The target is a NUDIX hydrolase from a Candidate phyla bacterium.

Target sequence: MTSPYTVGAFGIVLNEKKQVLLVLRNDIPFRNLPGGQLEDKESPRDAVIREVKEETGLQVKIDRLVGVYAKNDKNDVVFLFTCSVISGELTLNAEAKDFCWSDFDTLPSNLKQTHRVRLQDFFYASNDQLIMRVQDSSLTK

Starting binder sequence: MSFEELIEEIEKDPGKIAKILKEKEKEEKKGDVREKAKGKPYEFEGNYYLLIKFEREDEEKKIKNTLKVYLKLDKDNNPTKLSLRSKKKKLKN

Predicted starting complex, target first:
Amino acid sequence: MTSPYTVGAFGIVLNEKKQVLLVLRNDIPFRNLPGGQLEDKESPRDAVIREVKEETGLQVKIDRLVGVYAKNDKNDVVFLFTCSVISGELTLNAEAKDFCWSDFDTLPSNLKQTHRVRLQDFFYASNDQLIMRVQDSSLTK
Amino acid sequence: MSFEELIEEIEKDPGKIAKILKEKEKEEKKGDVREKAKGKPYEFEGNYYLLIKFEREDEEKKIKNTLKVYLKLDKDNNPTKLSLRSKKKKLKN
Repeated sequence: MTSPYTVGAFGIVLNEKKQVLLVLRNDIPFRNLPGGQLEDKESPRDAVIREVKEETGLQVKIDRLVGVYAKNDKNDVVFLFTCSVISGELTLNAEAKDFCWSDFDTLPSNLKQTHRVRLQDFFYASNDQLIMRVQDSSLTK
Repeated sequence: MSFEELIEEIEKDPGKIAKILKEKEKEEKKGDVREKAKGKPYEFEGNYYLLIKFEREDEEKKIKNTLKVYLKLDKDNNPTKLSLRSKKKKLKN
């Protein structure tokens, strides 16, 4: 039975300097974390691995589940993971026109607000606690 | 019992399943916005699960909704299966 929900999975991909990978999208003037919707019968961890490879060219492994996010006003659930690079090279493609490795203290101003909040959750929360948060789309502008 | 069968049983008869969950209950995990989200880990028949309840509210439409996210977890706490359930209920005036 098809769920009436969209389910997404996104990756906090960290390099050795603890910088996070952000993608500048071709279709809008915003950066976001790499990720996307789950395909049919796909697990959240498999989805983030697949999406990171498709969007960036990097092969990653999952380090841990950071959080699960819902929204008050949409049927949307997001899984957030930290990831480490196994192999590959950043490769421009039809979905991504640029990449950056960003320090947490200087996240770019064009980072999509919902992803900024999730990164702040990751950096400020205790590592031994799963983040569970309800967001409001109107507050994420 | 398959994951989907377990979730259907929980949704049909929570009282019956609550007895089973008490035998396997682990300490409840807390979200960072406690009044809006809670997580309850449990074990059943050798498998690990997490039920996350999100309390959602659309104040303009006066609709309250509980979104349940059922997760089957592997030994590294990665979700391998998920099921979502929700019920809309208008707030009483």

Every structure here is modelled and every binding effect is computed from such models, not measured, so please hear each one as a prediction.

Let's begin in strand 5 of the binder, with glutamate in place of Leu67. In the starting design, this leucine packs against the target's Tyr5. The mutation keeps a side chain of moderate size but swaps a greasy one for a negatively charged one. The candidate scores far below the starting design, which therefore remains the best design so far. The model no longer settles on a trustworthy placement, so there are no new contacts to interpret. A likely reason is that a charged group is a poor replacement for a greasy one beside an aromatic ring.

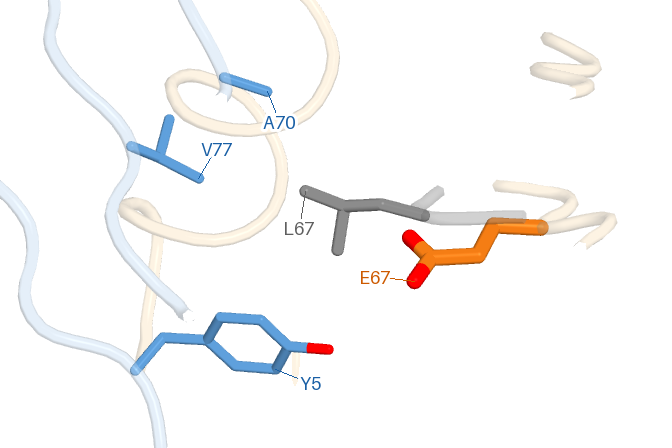
Close-up of glutamate (orange) in place of Leu67 (gray), with the variant laid onto the earlier design's pose and the target's Tyr5, Ala70 and Val77 in blue. These views use one predicted model apiece and draw its polar contacts as dashes; the text goes by what most predictions agree on, which may be fewer bonds.

Now a loop residue: methionine in place of Asp32. The aspartate makes only slight contact with the target's Asp121 and Arg133, so the mutation trades a charge at the edge of the interface for a flexible, greasy side chain. The modelled interaction comes out essentially unchanged, and the best design so far stays as it was. Met32 does find a partner, packing against the target's Met132. One plausible reading is that a single extra greasy contact here adds too little to matter.

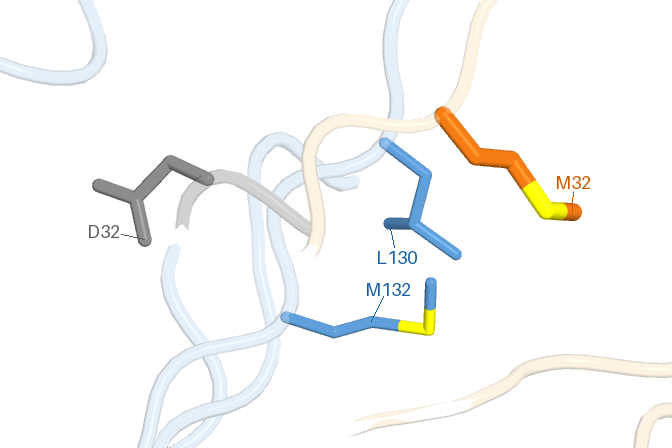
Close-up of methionine in place of Asp32, with the old binder laid onto the new pose and the target's Leu130 and Met132 drawn.

The next candidate puts arginine in place of Glu57, in strand 4. Here the side chain's charge is reversed, but what holds the old residue to the target is its backbone, which hydrogen-bonds to the target's Asn72. Computed binding is level with that of the best design so far, which is kept. Arg57 makes the same backbone hydrogen bond. Nearby, the binder's Phe54 gains packing on the target's Tyr69, while Arg56 gives up its packing on Asn72 and gains packing and a hydrogen bond at Tyr5. The side chain probably matters little because the backbone makes the contact at position 57.

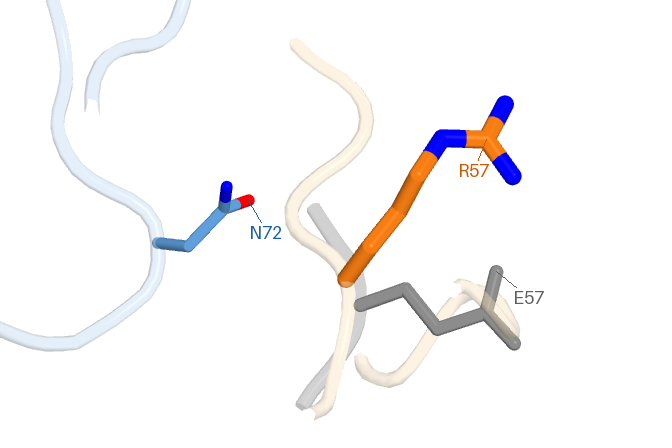
Close-up of arginine in place of Glu57, with the target's Asn72 drawn.

Phe54 is also in strand 4, and it has a lot to do. Its ring packs against five target residues: Val68, Ala70, Met132, Arg133 and Val134. The mutation is isoleucine in place of Phe54, which stays greasy but is smaller and has no ring. What would you expect? The candidate is computed to be far less favorable than the best design so far, and it is not carried forward. The model offers no reliable placement for Ile54. Greasiness alone seems not to be enough here; the size and flat aromatic face of phenylalanine are probably part of what this patch needs.

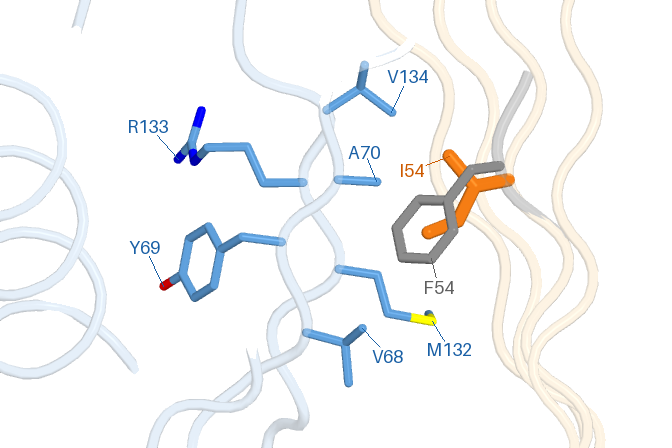
Close-up of isoleucine in place of Phe54, with the target's Val68, Tyr69, Ala70, Met132, Arg133 and Val134 drawn.

At the same position, glutamate now takes the place of Phe54. The ring and its contacts with those five residues give way to a negative charge. There is an argument in its favor, since the target's Arg133 is close by and positively charged. Even so, this is expected to be a much weaker binder than the best design so far, which stands. Again the pose is not one to rely on. Most of the old partners are greasy, and one nearby arginine presumably cannot make up for losing the ring among them.

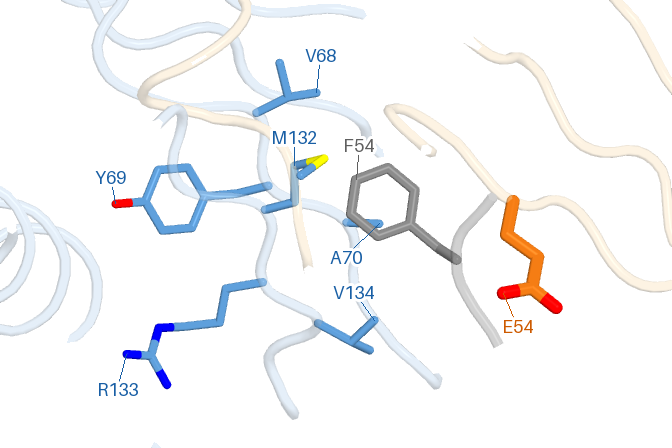
Close-up of glutamate in place of Phe54, with the variant laid onto the earlier design's pose and the target's Val68, Tyr69, Ala70, Met132, Arg133 and Val134 drawn.

This candidate carries two mutations: isoleucine in place of Phe54, as before, and valine in place of Leu84 in strand 6. Leu84 packs against the target's Tyr5 and Val77, and valine is a slightly shorter greasy side chain. The pair scores far below the best design so far, which is retained. Neither new residue is placed with confidence. Isoleucine at 54 gives a similarly large loss by itself, so this result says little about valine at 84.

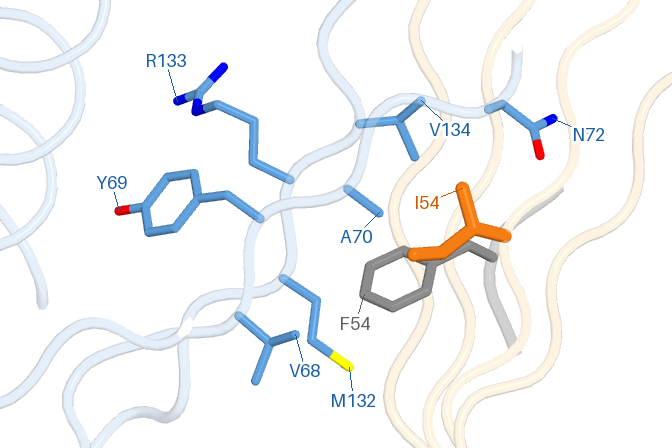
Close-up of isoleucine in place of Phe54 in the double mutant, with the target's Val68, Tyr69, Ala70, Asn72, Met132, Arg133 and Val134 drawn.

Three mutations come together next: glycine in place of Ala37 in strand 3, alanine in place of Glu57, and asparagine in place of Leu84. Ala37 packs against the target's Met132, Glu57 offers its backbone hydrogen bond to Asn72, and Leu84 covers Tyr5 and Val77. Predicted binding drops a long way, and the best design so far does not change. The model loses its grip on the pose. A polar asparagine facing Val77 is a reasonable suspect, but with three changes at once the blame cannot be assigned.

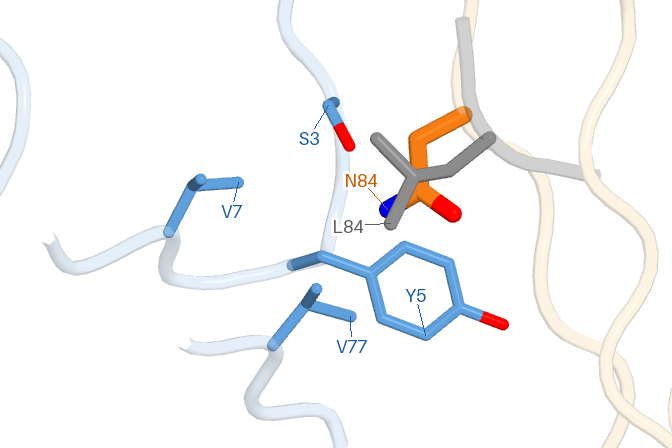
Close-up of asparagine in place of Leu84, with the variant laid onto the earlier design's pose and the target's Ser3, Tyr5, Val7 and Val77 drawn.

Another triple: tryptophan in place of Asp32, alanine in place of Leu67, and threonine in place of Leu82 in strand 6. Asp32 barely meets the target, Leu67 packs against Tyr5, and Leu82 packs against the target's Pro44. The modelled interaction gets much weaker, so the best design so far holds its place. No contacts can be read with confidence. Two of the mutations trim greasy side chains that touch the target, which may well contribute, though the candidate cannot separate them from the tryptophan.

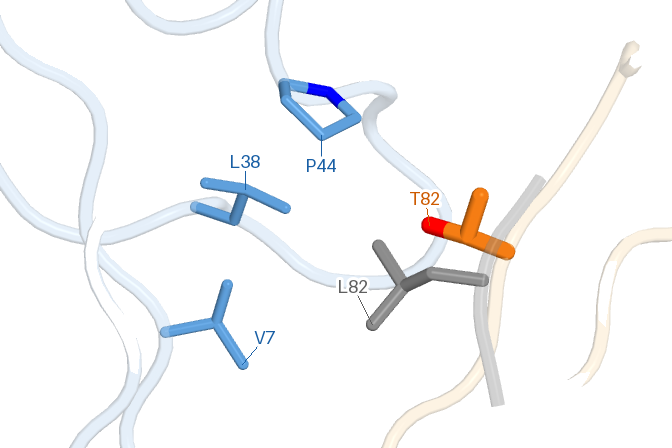
Close-up of threonine in place of Leu82, with the variant laid onto the earlier design's pose and the target's Val7, Leu38 and Pro44 drawn.

Next, valine in place of Ala37 and glycine in place of Arg56. Ala37 packs against the target's Met132. The side chain of Arg56, in strand 4, hydrogen-bonds to the backbone of the target's Lys71 and Lys74 and to Asn75, and it also packs against Asn72. This candidate ranks far below the best design so far and is dropped. The whole pose shifts: Val37 only grazes Leu130 and Met132, Gly56 only grazes Asn72, and the binder's Ser86 picks up packing on Tyr5. Glycine has no side chain with which to replace the arginine's contacts, which probably hurts, but the valine changes at the same time.

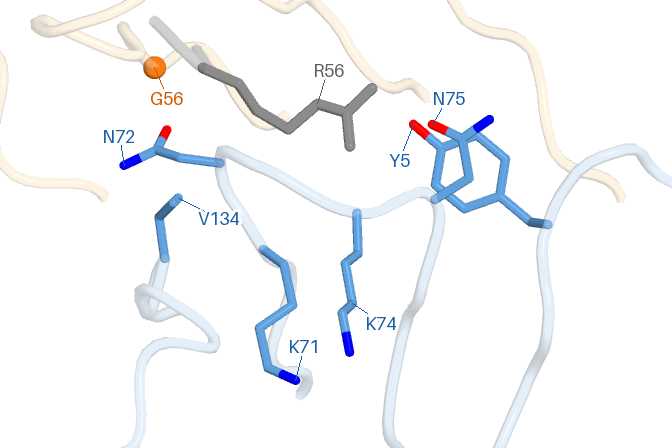
Close-up of glycine in place of Arg56, with the target's Tyr5, Lys71, Asn72, Lys74, Asn75 and Val134 drawn.

Back to position 54, this time with aspartate in place of Phe54. The ring that packs on Val68, Ala70, Met132, Arg133 and Val134 is exchanged for a short, charged side chain. The computed result is strongly unfavorable compared with the best design so far, which remains in place. Asp54 has no dependable modelled position. The likely explanation is the same as for glutamate: a charge is a poor match for a mostly greasy patch.

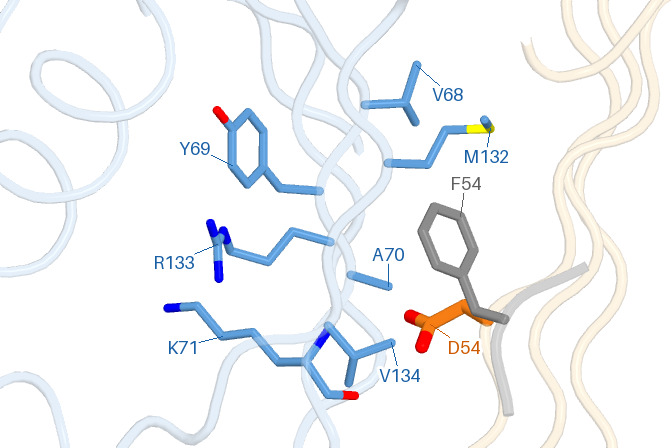
Close-up of aspartate in place of Phe54, with the variant laid onto the earlier design's pose and the target's Val68, Tyr69, Ala70, Lys71, Met132, Arg133 and Val134 drawn.

Here are three mutations at residues that do little in the best design so far: methionine in place of Lys26, valine in place of Gly39, and serine in place of Thr80. Lys26, in a loop, has no steady target contact; Gly39, in strand 3, just brushes Met132; Thr80, in strand 6, just brushes the target's Ser43. Despite those modest roles, the candidate is expected to be a far weaker binder, and it goes no further. The model gives no confident arrangement of the two proteins. The old contacts do not explain so large a loss, and nothing here shows which mutation is responsible.

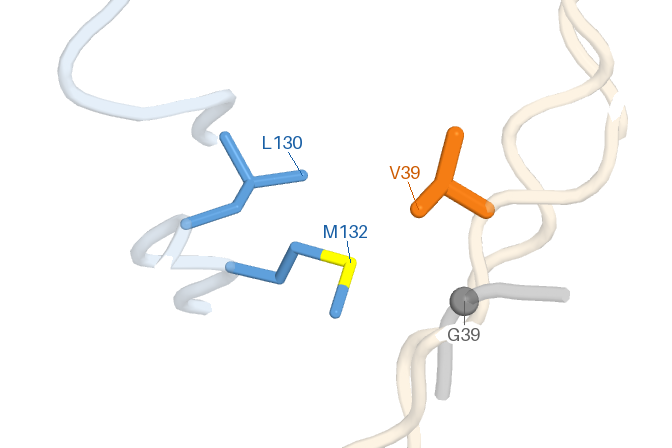
Close-up of valine in place of Gly39, with the target's Leu130 and Met132 drawn.

Now leucine in place of Glu55, asparagine in place of Glu57, and glutamine in place of Leu71. Glu55 lightly touches the target's Asn72 and Val134, Glu57 makes its backbone hydrogen bond to Asn72, and Leu71, in strand 5, packs against the target's Phe79. The candidate falls far short of the best design so far in predicted binding, and nothing is carried forward. Its pose is uncertain too. Putting a polar glutamine against Phe79 is a plausible weakness, but it is not isolated from the other two mutations.

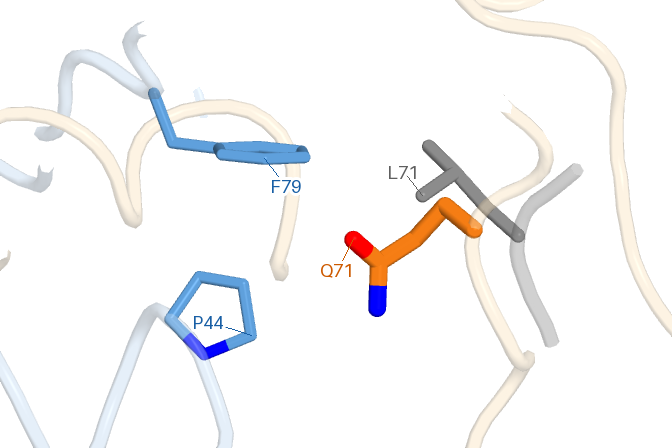
Close-up of glutamine in place of Leu71, with the variant laid onto the earlier design's pose and the target's Pro44 and Phe79 drawn.

This pair is entirely greasy: leucine in place of Phe54 and isoleucine in place of Leu71. Phe54 has its five packing partners, and Leu71 has Phe79. Polarity hardly changes, so this is a question of shape. The modelled interaction is much weaker, and the best design so far survives again. No reliable contacts appear for either new residue. The loss fits the idea that position 54 needs an aromatic ring, though the change at 71 may share in it.

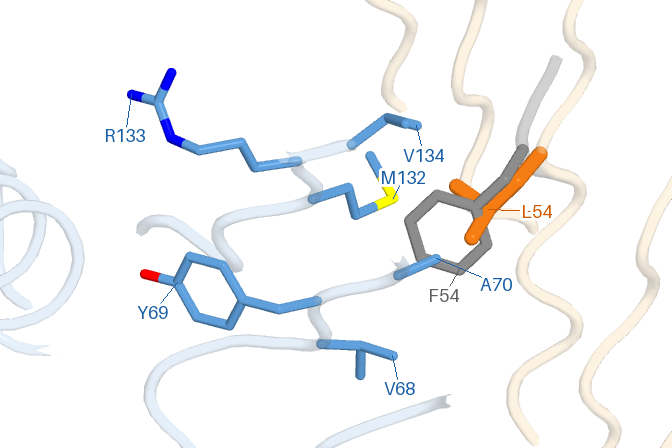
Close-up of leucine in place of Phe54, with the target's Val68, Tyr69, Ala70, Met132, Arg133 and Val134 drawn.

We return to strand 5 with glycine in place of Leu67, the residue that packs against Tyr5. This time no charge is introduced; the side chain simply goes. The candidate scores far below the best design so far, which is unchanged. The placement is not trustworthy. Since glutamate and glycine each fare badly here on their own, the shared reason is probably the loss of leucine's greasy bulk.

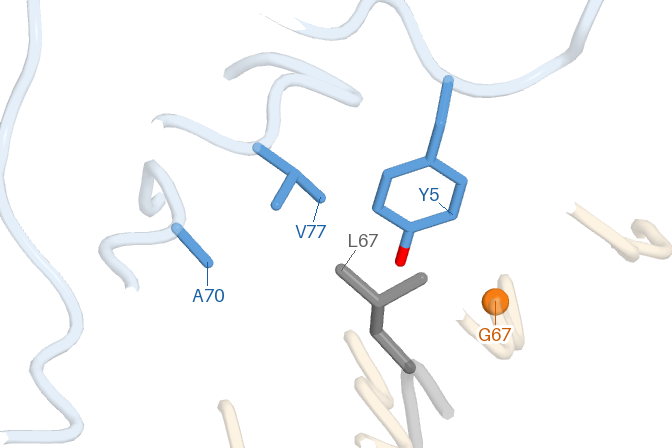
Close-up of glycine in place of Leu67, with the target's Tyr5, Ala70 and Val77 drawn.

Two positions come back in a new pairing: phenylalanine in place of Lys26 and valine in place of Leu84. Lys26 has no steady contact, while Leu84 packs against Tyr5 and Val77. This candidate scores above the best design so far and replaces it. Phe26 now packs against the target's Arg133, and Val84 keeps both of its predecessor's partners. The pose shifts as well. Glu35 gains packing on Val134, and Phe54 gains packing on Tyr69 and a backbone hydrogen bond to Asn72, while Arg56 loses its hydrogen bonds to Lys71, Lys74 and Asn75. The new aromatic contact at 26 may help, but the two mutations are not tested apart.

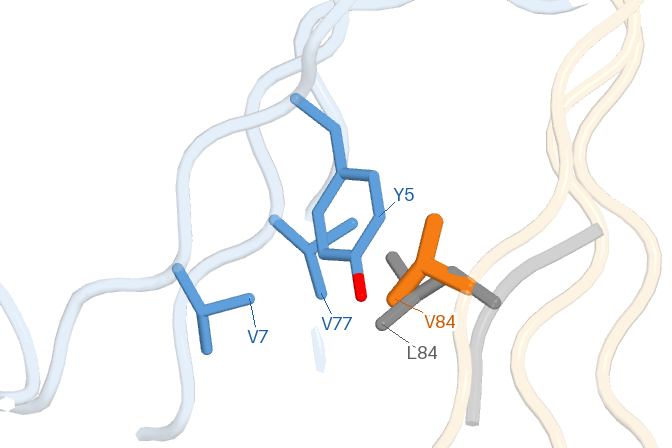
Close-up of valine in place of Leu84, with the target's Tyr5, Val7 and Val77 drawn.

Building on that design, the next candidate has serine in place of Ile17. This loop residue has no steady contact with the target, and the mutation makes it smaller and polar. The modelled interaction gets stronger, so serine is kept in a new best design. Ser17 does not touch the target either. The gains appear at the binder's Lys22, which now packs against the target's Asp128 and Gln129 and forms a backbone-to-backbone hydrogen bond with Leu130. How a change at 17 leads to this, the contacts do not say.

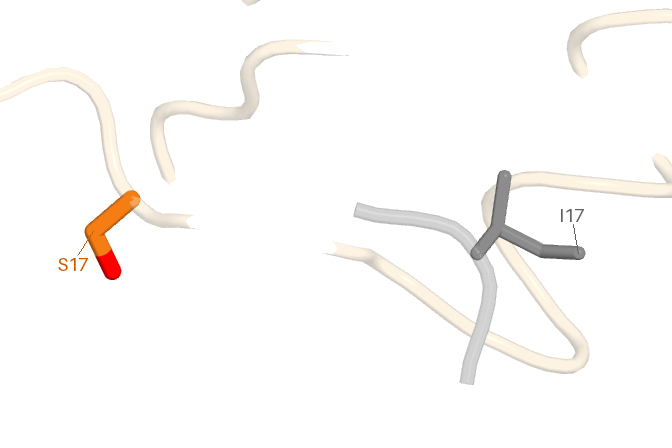
Close-up of serine in place of Ile17, with the old binder laid onto the new pose and no target residue close enough to be drawn.

On top of those changes come phenylalanine in place of Glu23 in strand 1, tyrosine in place of Glu55, and lysine in place of Arg85 in strand 6. Glu23 packs against Met132, Glu55 barely reaches Asn72 and Val134, and Arg85 has no steady contact. The candidate is computed to be more favorable than the best design so far and takes over from it. Phe23 packs against both Leu130 and Met132, Tyr55 touches as lightly as the glutamate did, and Lys85 now packs against the target's Thr2. A greasy ring suits Leu130 and Met132 better than a charge does, so Phe23 may contribute, but the three mutations arrive together.

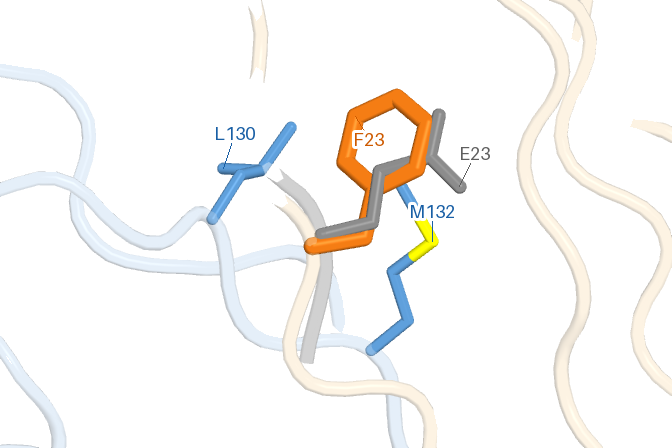
Close-up of phenylalanine in place of Glu23, with the target's Leu130 and Met132 drawn.

That last candidate is the best overall, and by a large margin over the starting design in predicted binding. It carries Ser17, Phe23, Phe26, Tyr55, Val84 and Lys85.

Final binder sequence: MSFEELIEEIEKDPGKSAKILKFKEFEEKKGDVREKAKGKPYEFEGNYYLLIKFYREDEEKKIKNTLKVYLKLDKDNNPTKLSVKSKKKKLKN

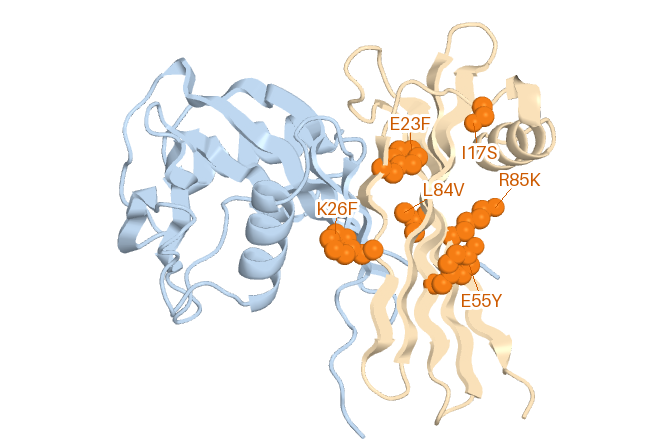
The whole final complex, with the target in pale blue, the binder in pale orange, and the side chains that differ from the start as orange spheres.

So what does this target want from a binder? The predictions favor a mostly greasy surface with an aromatic ring at its center. Position 54 is the clearest case: phenylalanine packs among Val68, Tyr69, Ala70, Met132, Arg133 and Val134, and isoleucine, glutamate and aspartate each bring a large predicted loss on their own. Leucine fails there too, though only alongside another mutation. Position 67 favors leucine, since both glutamate and glycine are costly, even though its modelled partners move from Tyr5 to Asn72 and Asn75 by the final design.

Along the edge formed by the target's Leu130 to Arg133, the final model places Phe23 and Phe26, which makes aromatic side chains there promising rather than proven. Position 84 accepts valine against Tyr5 and Val77, at least when phenylalanine is at 26. Leu71 and Leu82 face Phe79 and Pro44, and keeping them greasy looks prudent, although their replacements were only tried in combinations.

Charge seems to belong at the rim, where the final model pairs Lys22 with Asp128 and Glu28 with Arg133. Position 57 tolerates arginine, and position 32 tolerates methionine, with no real change. The side-chain hydrogen bonds of Arg56 appear dispensable, because predicted binding improves even as they vanish. What the predictions advise against most firmly is putting a charge or a ringless side chain at 54, or giving up the leucine at 67.